Sequence variants of a minibinder against a Chlamydiota DUF4178 domain-containing protein

Target sequence: MPLHQFIFTPGIWIGEGKITFSTSPESIHFYTKWMIDQDMEKHVCHCQQQVEMRGVDENVFNSLTFFDITSTSFMVGLENELMGKVLGKGVLDEKTIAWEYRQGTDFEGFEVYELQDNGDYMLHAEYSSPDQYRTIIDGRIWKKST

Starting binder sequence (80 residues): MMKKRPESFIEIVSLAMKFLRENKGRFDISANPSRETFDELVEGLREYLKQYGVDSEEIARQTLHHALVLMFFAGLSPSN

Modelled complex:
């Protein structure tokens, strides 16, 4: 049995949060949906992540693959039409799923999902560029009722 | 006729995302952008924003960065 249901078991997770910027006091409220499936043949977890940002006419879709999964670590691949393939490394324990992307050189970022007592996750992510601008993401994610 | 001037930073970020989507085949965005590619995108976005009454390298650079991060975080949206 995996320590975490989010990412590592089939299901639908939804969430909401706020995106803030180092260059403006404005923020964006967002909604997200994770559709998680498992490839038992290859021992990988496939995720489609949809993001809807309030006040932005673009919906965004990510394809993520989680592989080489152990009790404490994993690899993550992100693919989208704009960026191609980006590889990241993850760690996990009883309360935390976290990963960072080092590929892509000019965009560095990490995401942390902290498991709460009620089964929800608190999301914190930060992304930065060589120009030292930062984009900060905070949110909450929970399993959609069946 | 000039398009409506954006009223907020977020509207300019949204325009930057639209610019990236409309120009994905014109620039080598699908690979990790080099400094040179990023600077070309900044100039392209600055030119694109002029039709909205915005002509600032600094605004273009800031909003391009945030637009790239948002599309990286969640991917490129299909237009249908």
């Amino acid at each position: 049995m995996p320590l975490h249901q989010f990412i590592f078991t089939p299901g639908i997770w939804i969430g909401e949060g706020k995106i803030t910027f180092s260059t403006s006091p404005e923020s964006i409220h967002f909604y997200t949906k994770w559709m998680i499936d498992q490839d038992m043949e290859k021992h990988v977890c496939h995720c489609q992540q949809q993001v809807e940002m309030r006040g932005v006419d673009e919906n965004v879709f990510n394809s993520l693959t989680f592989f080489d999964i152990t009790s404490t670590s994993f690899m993550v691949g992100l693919e989208n039409e704009l960026m191609g393939k980006v590889l990241g490394k993850g760690v996990l324990d009883e309360k935390t799923i976290a990963w960072e992307y080092r590929q892509g050189t000019d965009f560095e970022g990490f995401e942390v999902y902290e498991l709460q007592d009620n089964g929800d996750y608190m999301l914190h992510a930060e992304y930065s560029s060589p120009d030292q601008y930062r984009t900060i993401i905070d949110g909450r994610i929970w399993k959609k009722s069946t | 006729m000039m398009k409506k001037r954006p009223e907020s930073f977020i509207e300019i970020v949204s325009l930057a995302m639209k610019f990236l989507r409309e120009n994905k085949g014109r620039f080598d965005i699908s690979a990790n952008p080099s400094r040179e590619t990023f600077d070309e995108l900044v100039e392209g976005l600055r030119e694109y924003l002029k039709q909205y009454g915005v002509d600032s390298e600094e605004i273009a650079r800031q909003t391009l960065h945030h637009a790239l991060v948002l599309m990286f975080f969640a991917g490129l949206s299909p237009s249908n």

The site lay mostly on the strands of the DUF4178 protein, where target I19, F21, V51, M53, F107, Y127 and I137 formed a largely hydrophobic surface bordered by loops. Binder helix 3 lay across this surface, while helix 1 reached target loop residues including E26, V56 and E58. Nothing was measured experimentally; all structures and effects on binding were computed predictions. Each design was made from, and compared with, the best sequence up to that point, termed the parent sequence.

Design 1. V69L lengthened a helix 3 side chain that contacted target F107, Y127 and T135. Carrying V69L, the binder was predicted to attach more firmly. Leucine kept those contacts and also reached target S128, S129, Y133 and R134, suggesting that it filled space left open by valine. The mutation was carried forward.

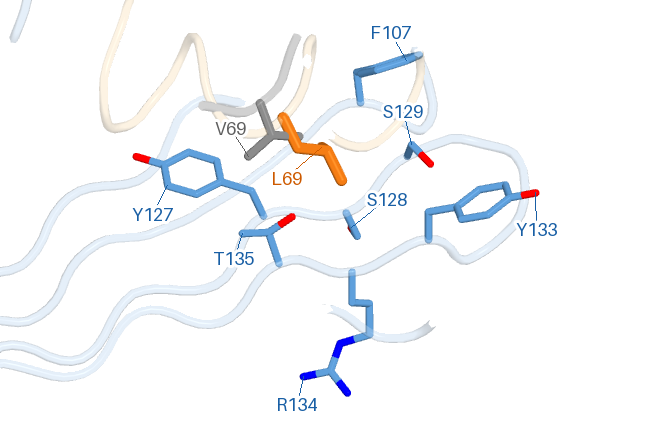
V69L beside target F107, Y127, Y133 and T135, with the old side chain in gray, the new one in orange and target residues in blue. Each close-up shows one of several predicted models, with close polar atoms joined by dashes; the text goes by what most predictions agree on, which may be fewer bonds.

Design 2. L69Y put an aromatic ring in place of that leucine, which spanned target F107, Y127 to S129 and Y133 to T135. The variant was predicted to lose affinity. Tyrosine did not retain the contacts with target S129, Y133 and R134, probably because a flat, rigid ring followed this surface less closely. The parent sequence was kept.

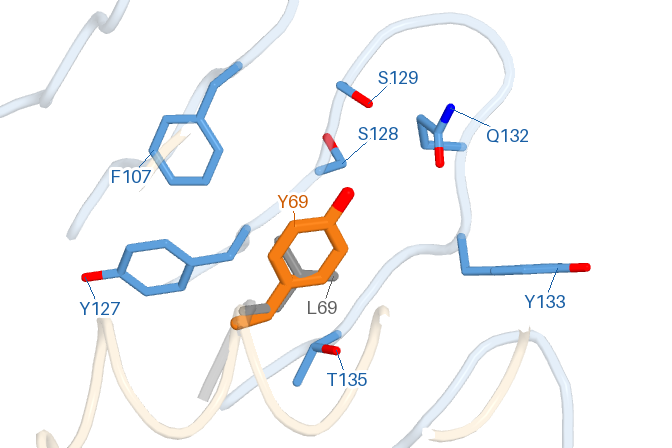
L69Y with target F107, Y127, S129, Y133 and T135.

Design 3. F73W enlarged a helix 3 aromatic residue that sat among target I19, F30, V51, L123 and I137. The mutation pushed predicted binding upward. Tryptophan exchanged target L123 for Y127 and preserved the other contacts, including a hydrogen bond from its backbone to target N62. Neighbouring binder F72 also gained target L78 and E108. The broader indole plausibly filled this hydrophobic pocket better, and F73W joined the parent sequence.

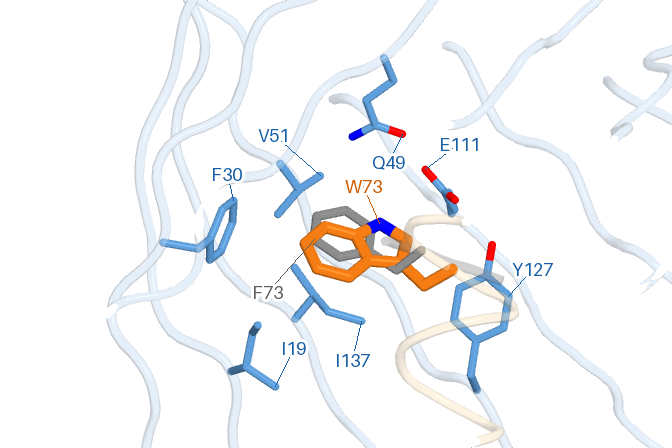
F73W among target I19, F30, V51, Y127 and I137.

Design 4. S14V replaced a helix 1 serine that touched target V56 and hydrogen-bonded to the backbone of target D57. With this mutation, engagement was expected to be impaired. Valine still met target V56 but had no hydroxyl for the hydrogen bond, a likely cause of the decline. Binder M17 also lost contact with target V56 and E58. Serine was retained.

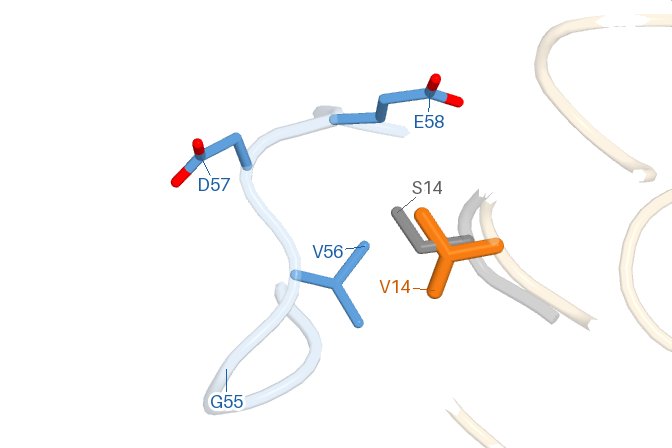
S14V beside target G55, V56, D57 and E58.

Design 5. L70F altered a helix 3 leucine resting against target I19, F21 and M53. Carrying L70F, the binder was predicted to attach far less firmly. Phenylalanine reached target V60 but lost F21, and hydrogen bonds from binder S14 and L76 to the target backbone disappeared. These distant losses suggested that the bulky ring disturbed the seating of the binder. The mutation was discarded.

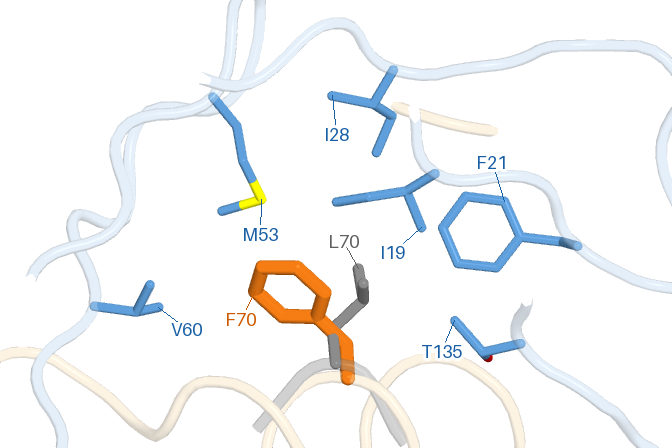
L70F with target I19, F21, M53 and V60.

Design 6. R35K exchanged a helix 2 arginine that formed a salt bridge with target D131. The variant was predicted to keep roughly the affinity of the parent sequence. Lysine made no stable contact with the target, so the bridge apparently contributed little, as is common for ion pairs exposed to water. The mutation was not adopted.

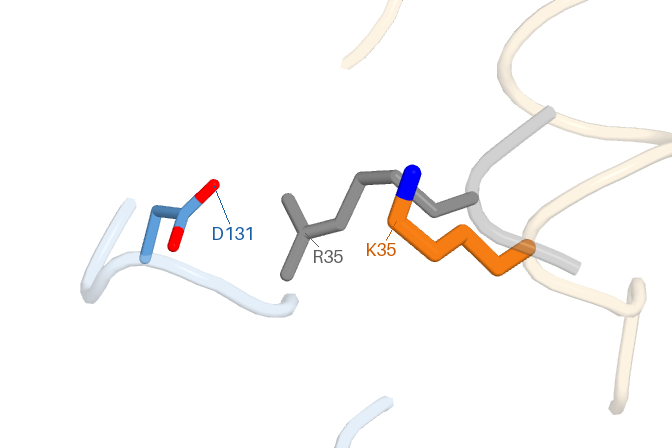
R35K and target D131.

Design 7. L69Y was tried again, now alongside binder W73, with the leucine still contacting target F107, Y127 to S129 and Y133 to T135. It pushed predicted binding sharply downward. Tyrosine hydrogen-bonded to target S129 but lost Y133 and R134, while binder L68 and F72 also gave up contacts. The new polar interactions seemingly could not offset a poorer fit, and leucine stayed.

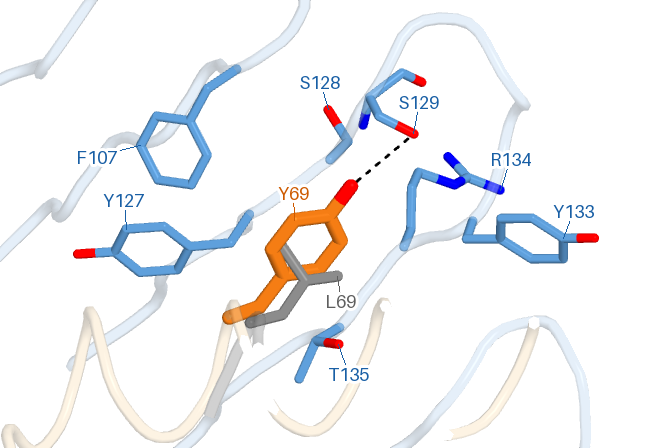
L69Y with target F107, Y127, S129, Y133 and R134.

Design 8. L68K introduced a charge at a helix 3 position lying against target L82 and F107. On taking up lysine, the binder was expected to engage the target less well. The new side chain kept target F107 but lost L82, and its charge was probably ill suited to these nonpolar neighbours. The parent sequence was unchanged.

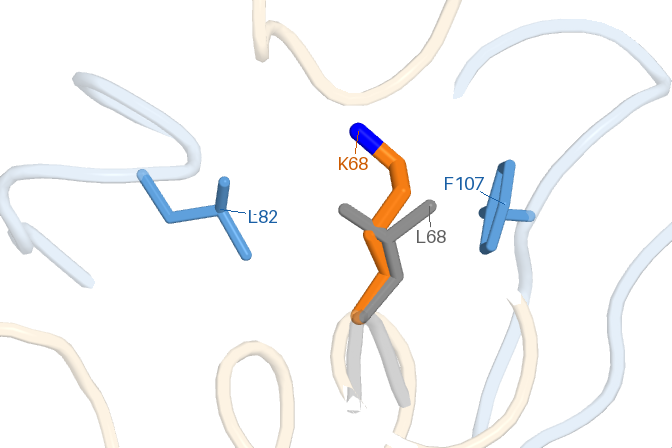
L68K beside target L82 and F107.

Design 9. F9T replaced a helix 1 phenylalanine whose ring met target F21 and S24 and whose backbone hydrogen-bonded to target E26. Carrying F9T, the binder was predicted to attach much less firmly. Threonine kept these partners and added hydrogen bonds to target S24 and E26, but adjacent binder I10 lost its contact with target F21 and its backbone bond to E26. The ring likely buried nonpolar surface and steadied this end of the helix. Phenylalanine was retained.

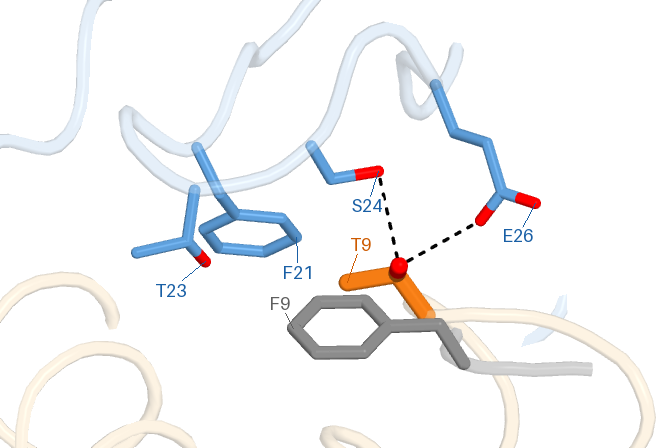
F9T with target F21, T23, S24 and E26.

Design 10. S30Y enlarged a binder loop residue that only grazed target M83. The variant was predicted to have about the same affinity as the parent sequence. Tyrosine lay against target L82, M83 and F107, while binder I29 lost target L82, so the gain may have been cancelled locally. The mutation was not carried forward.

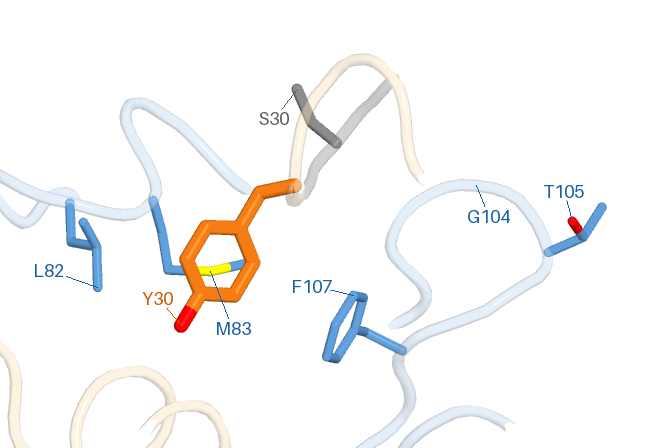
S30Y near target L82, M83 and F107.

Design 11. S14P placed proline at the helix 1 serine that contacted target V56 and bonded to the D57 backbone. The mutation lowered predicted binding. Like valine, proline kept target V56 without the hydrogen bond. Binder F9 and I10 also lost their backbone bonds to target E26, possibly because proline, which lacks an amide hydrogen, perturbed the helix. Serine again remained.

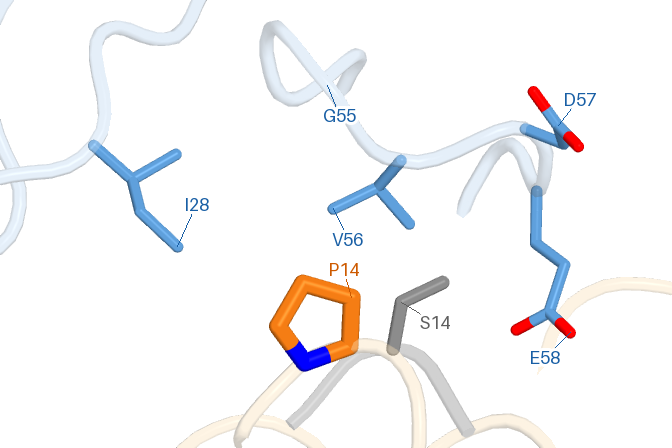
S14P with target I28, V56, D57 and E58.

Design 12. L70M substituted an unbranched side chain for the helix 3 leucine touching target I19, F21 and M53. With methionine there, engagement was expected to be impaired. It retained target F21 and M53 but traded I19 for I28. Neither methionine nor phenylalanine contacted target I19 and F21 together, which may explain the preference for leucine. The parent sequence was kept.

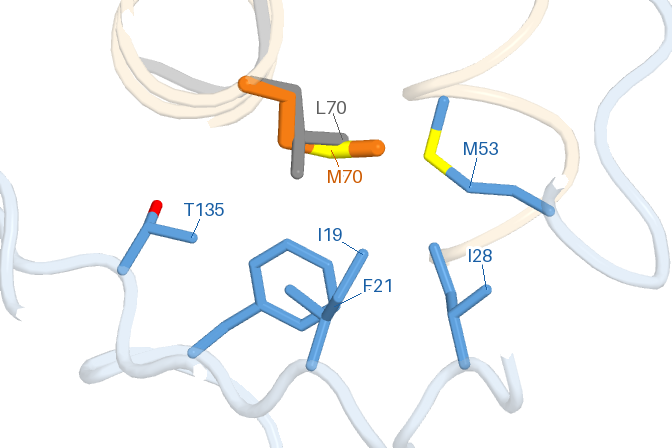
L70M among target I19, F21, I28 and M53.

Design 13. M71V shortened a helix 3 residue that touched target L82 and hydrogen-bonded through its backbone to target N80. Carrying M71V, the binder was predicted to attach more firmly. Valine had the same partners, so its own contacts did not explain the result. The smaller residue may have let helix 1 resettle, since binder L20, R21 and K24 gained packing with target L82, E58 and E81, respectively, although binder M17 and A74 lost contacts. M71V entered the parent sequence.

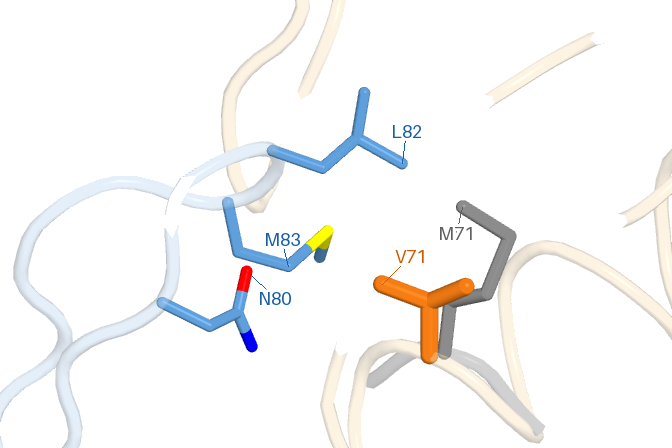
M71V beside target N80, L82 and M83.

Design 14. H66T replaced a helix 3 histidine that contacted target F21 and Y133 and hydrogen-bonded to target T23 and T135. The variant was predicted to retain similar affinity. Threonine kept only target F21, but binder Q62 formed hydrogen bonds to target T23, perhaps in compensation. Histidine stayed in the parent sequence.

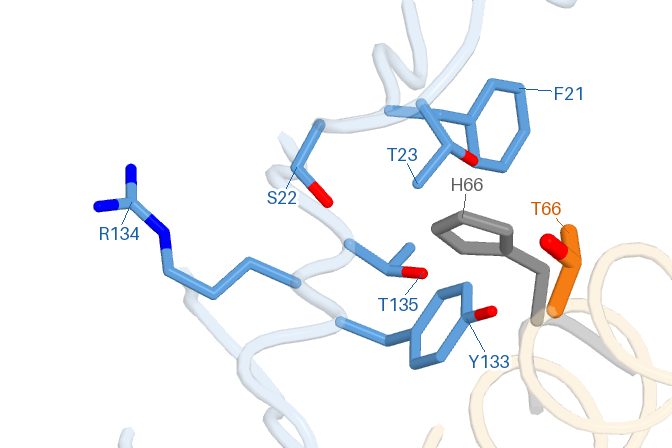
H66T with target F21, T23, Y133 and T135.

Design 15. K18Y changed a helix 1 lysine in marginal contact with target E58. Predicted binding was essentially unmoved. Tyrosine likewise only brushed target E58, suggesting that the position was too peripheral to matter much. The mutation was not kept.

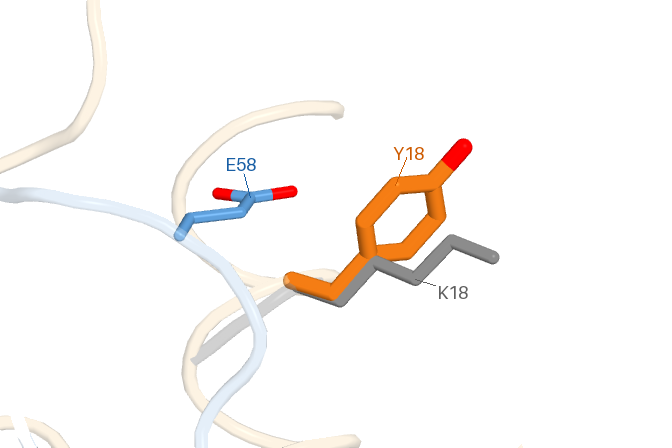
K18Y and target E58.

Design 16. P78S altered a proline in the binder's C-terminal loop that scarcely reached target E81. With serine there, engagement was expected to be preserved. Its side chain and backbone hydrogen-bonded to target E81, while binder L76 lost its backbone pairing with target F61, plausibly an even exchange. Proline was retained.

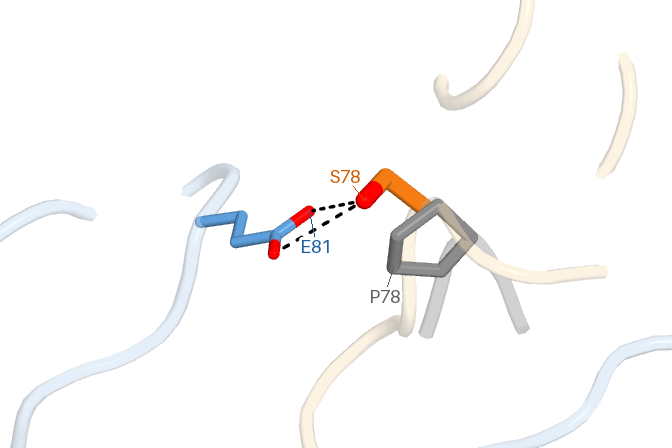
P78S and target E81.

Design 17. P33M and F38L were introduced together. Binder P33, in a loop, rested on target F107, which binder F38 in helix 2 touched only lightly. Carrying both mutations, the binder was predicted to attach more firmly. Binder M33 kept target F107, L38 met target P130, A31 paired with the backbone of target M83, and R35 regained a salt bridge to target D131. The loop and helix 2 may have settled more favorably, but neither mutation was tested alone and the credit could not be divided. Both were carried forward.

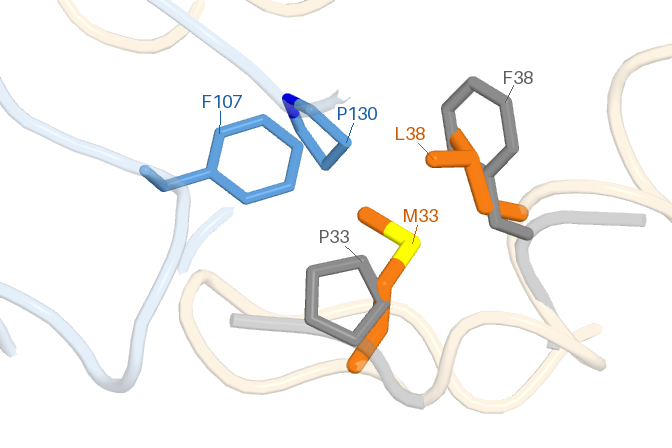
P33M and F38L with target F107 and P130.

Design 18. S8Y enlarged a loop serine just before helix 1 that made glancing contact with target E26. The variant was predicted to keep about the affinity of the parent sequence. Tyrosine lay against target E26, but a ring beside a charged loop residue probably offered little hydrophobic burial. The mutation was not adopted.

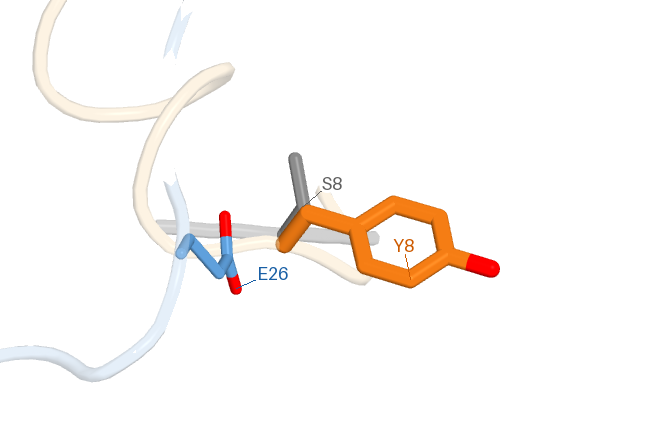
S8Y and target E26.

Design 17 was the best overall, combining P33M, F38L, V69L, M71V and F73W. Its interface was modelled with confidence, and its predicted binding was far better than that of the starting binder.

Final binder sequence: MMKKRPESFIEIVSLAMKFLRENKGRFDISANMSRETLDELVEGLREYLKQYGVDSEEIARQTLHHALLLVFWAGLSPSN

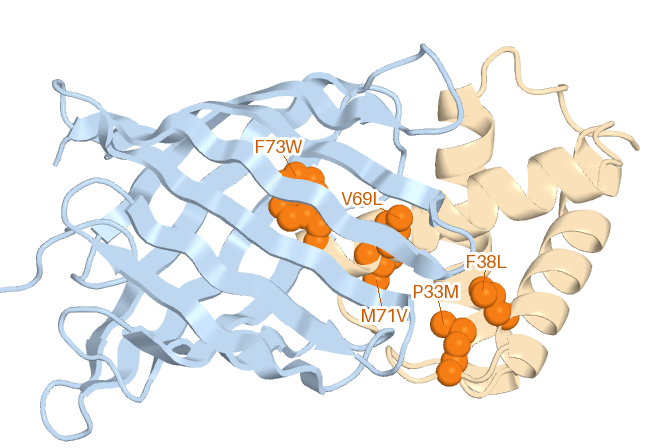
The final complex, with the target in pale blue, the binder in pale orange and side chains that differ from the start as orange spheres.

Taken together, the predictions favored a closely fitted hydrophobic face on binder helix 3. This meant tryptophan at 73 for the pocket lined by target I19, F30, V51 and I137, leucine at 69 to span target F107, Y127 and T135, and leucine at 70 against target I19 and M53. Nonpolar leucine was preferred at binder position 68 beside target F107, and compact valine at 71 beside target L82. Binder F72 and the backbone hydrogen bonds from residues 73 to 77 to target N59, F61 and N62 also formed part of this core, although they were not tested directly. On helix 1, the predictions favored phenylalanine at 9 against target F21 and serine at 14 for bonding to the target D57 backbone. Binder M33 and L38 were favored as a pair.

The predictions argued against aromatic rings at binder positions 69 and 70, methionine at 70, a positive charge at 68, a small polar residue at 9, and valine or proline at 14. The mutations tried at binder positions 8, 18, 30, 35, 66 and 78 made little difference. Extra contacts at the rim did not by themselves raise predicted affinity, and new hydrogen bonds did not appear to make up for lost hydrophobic fit.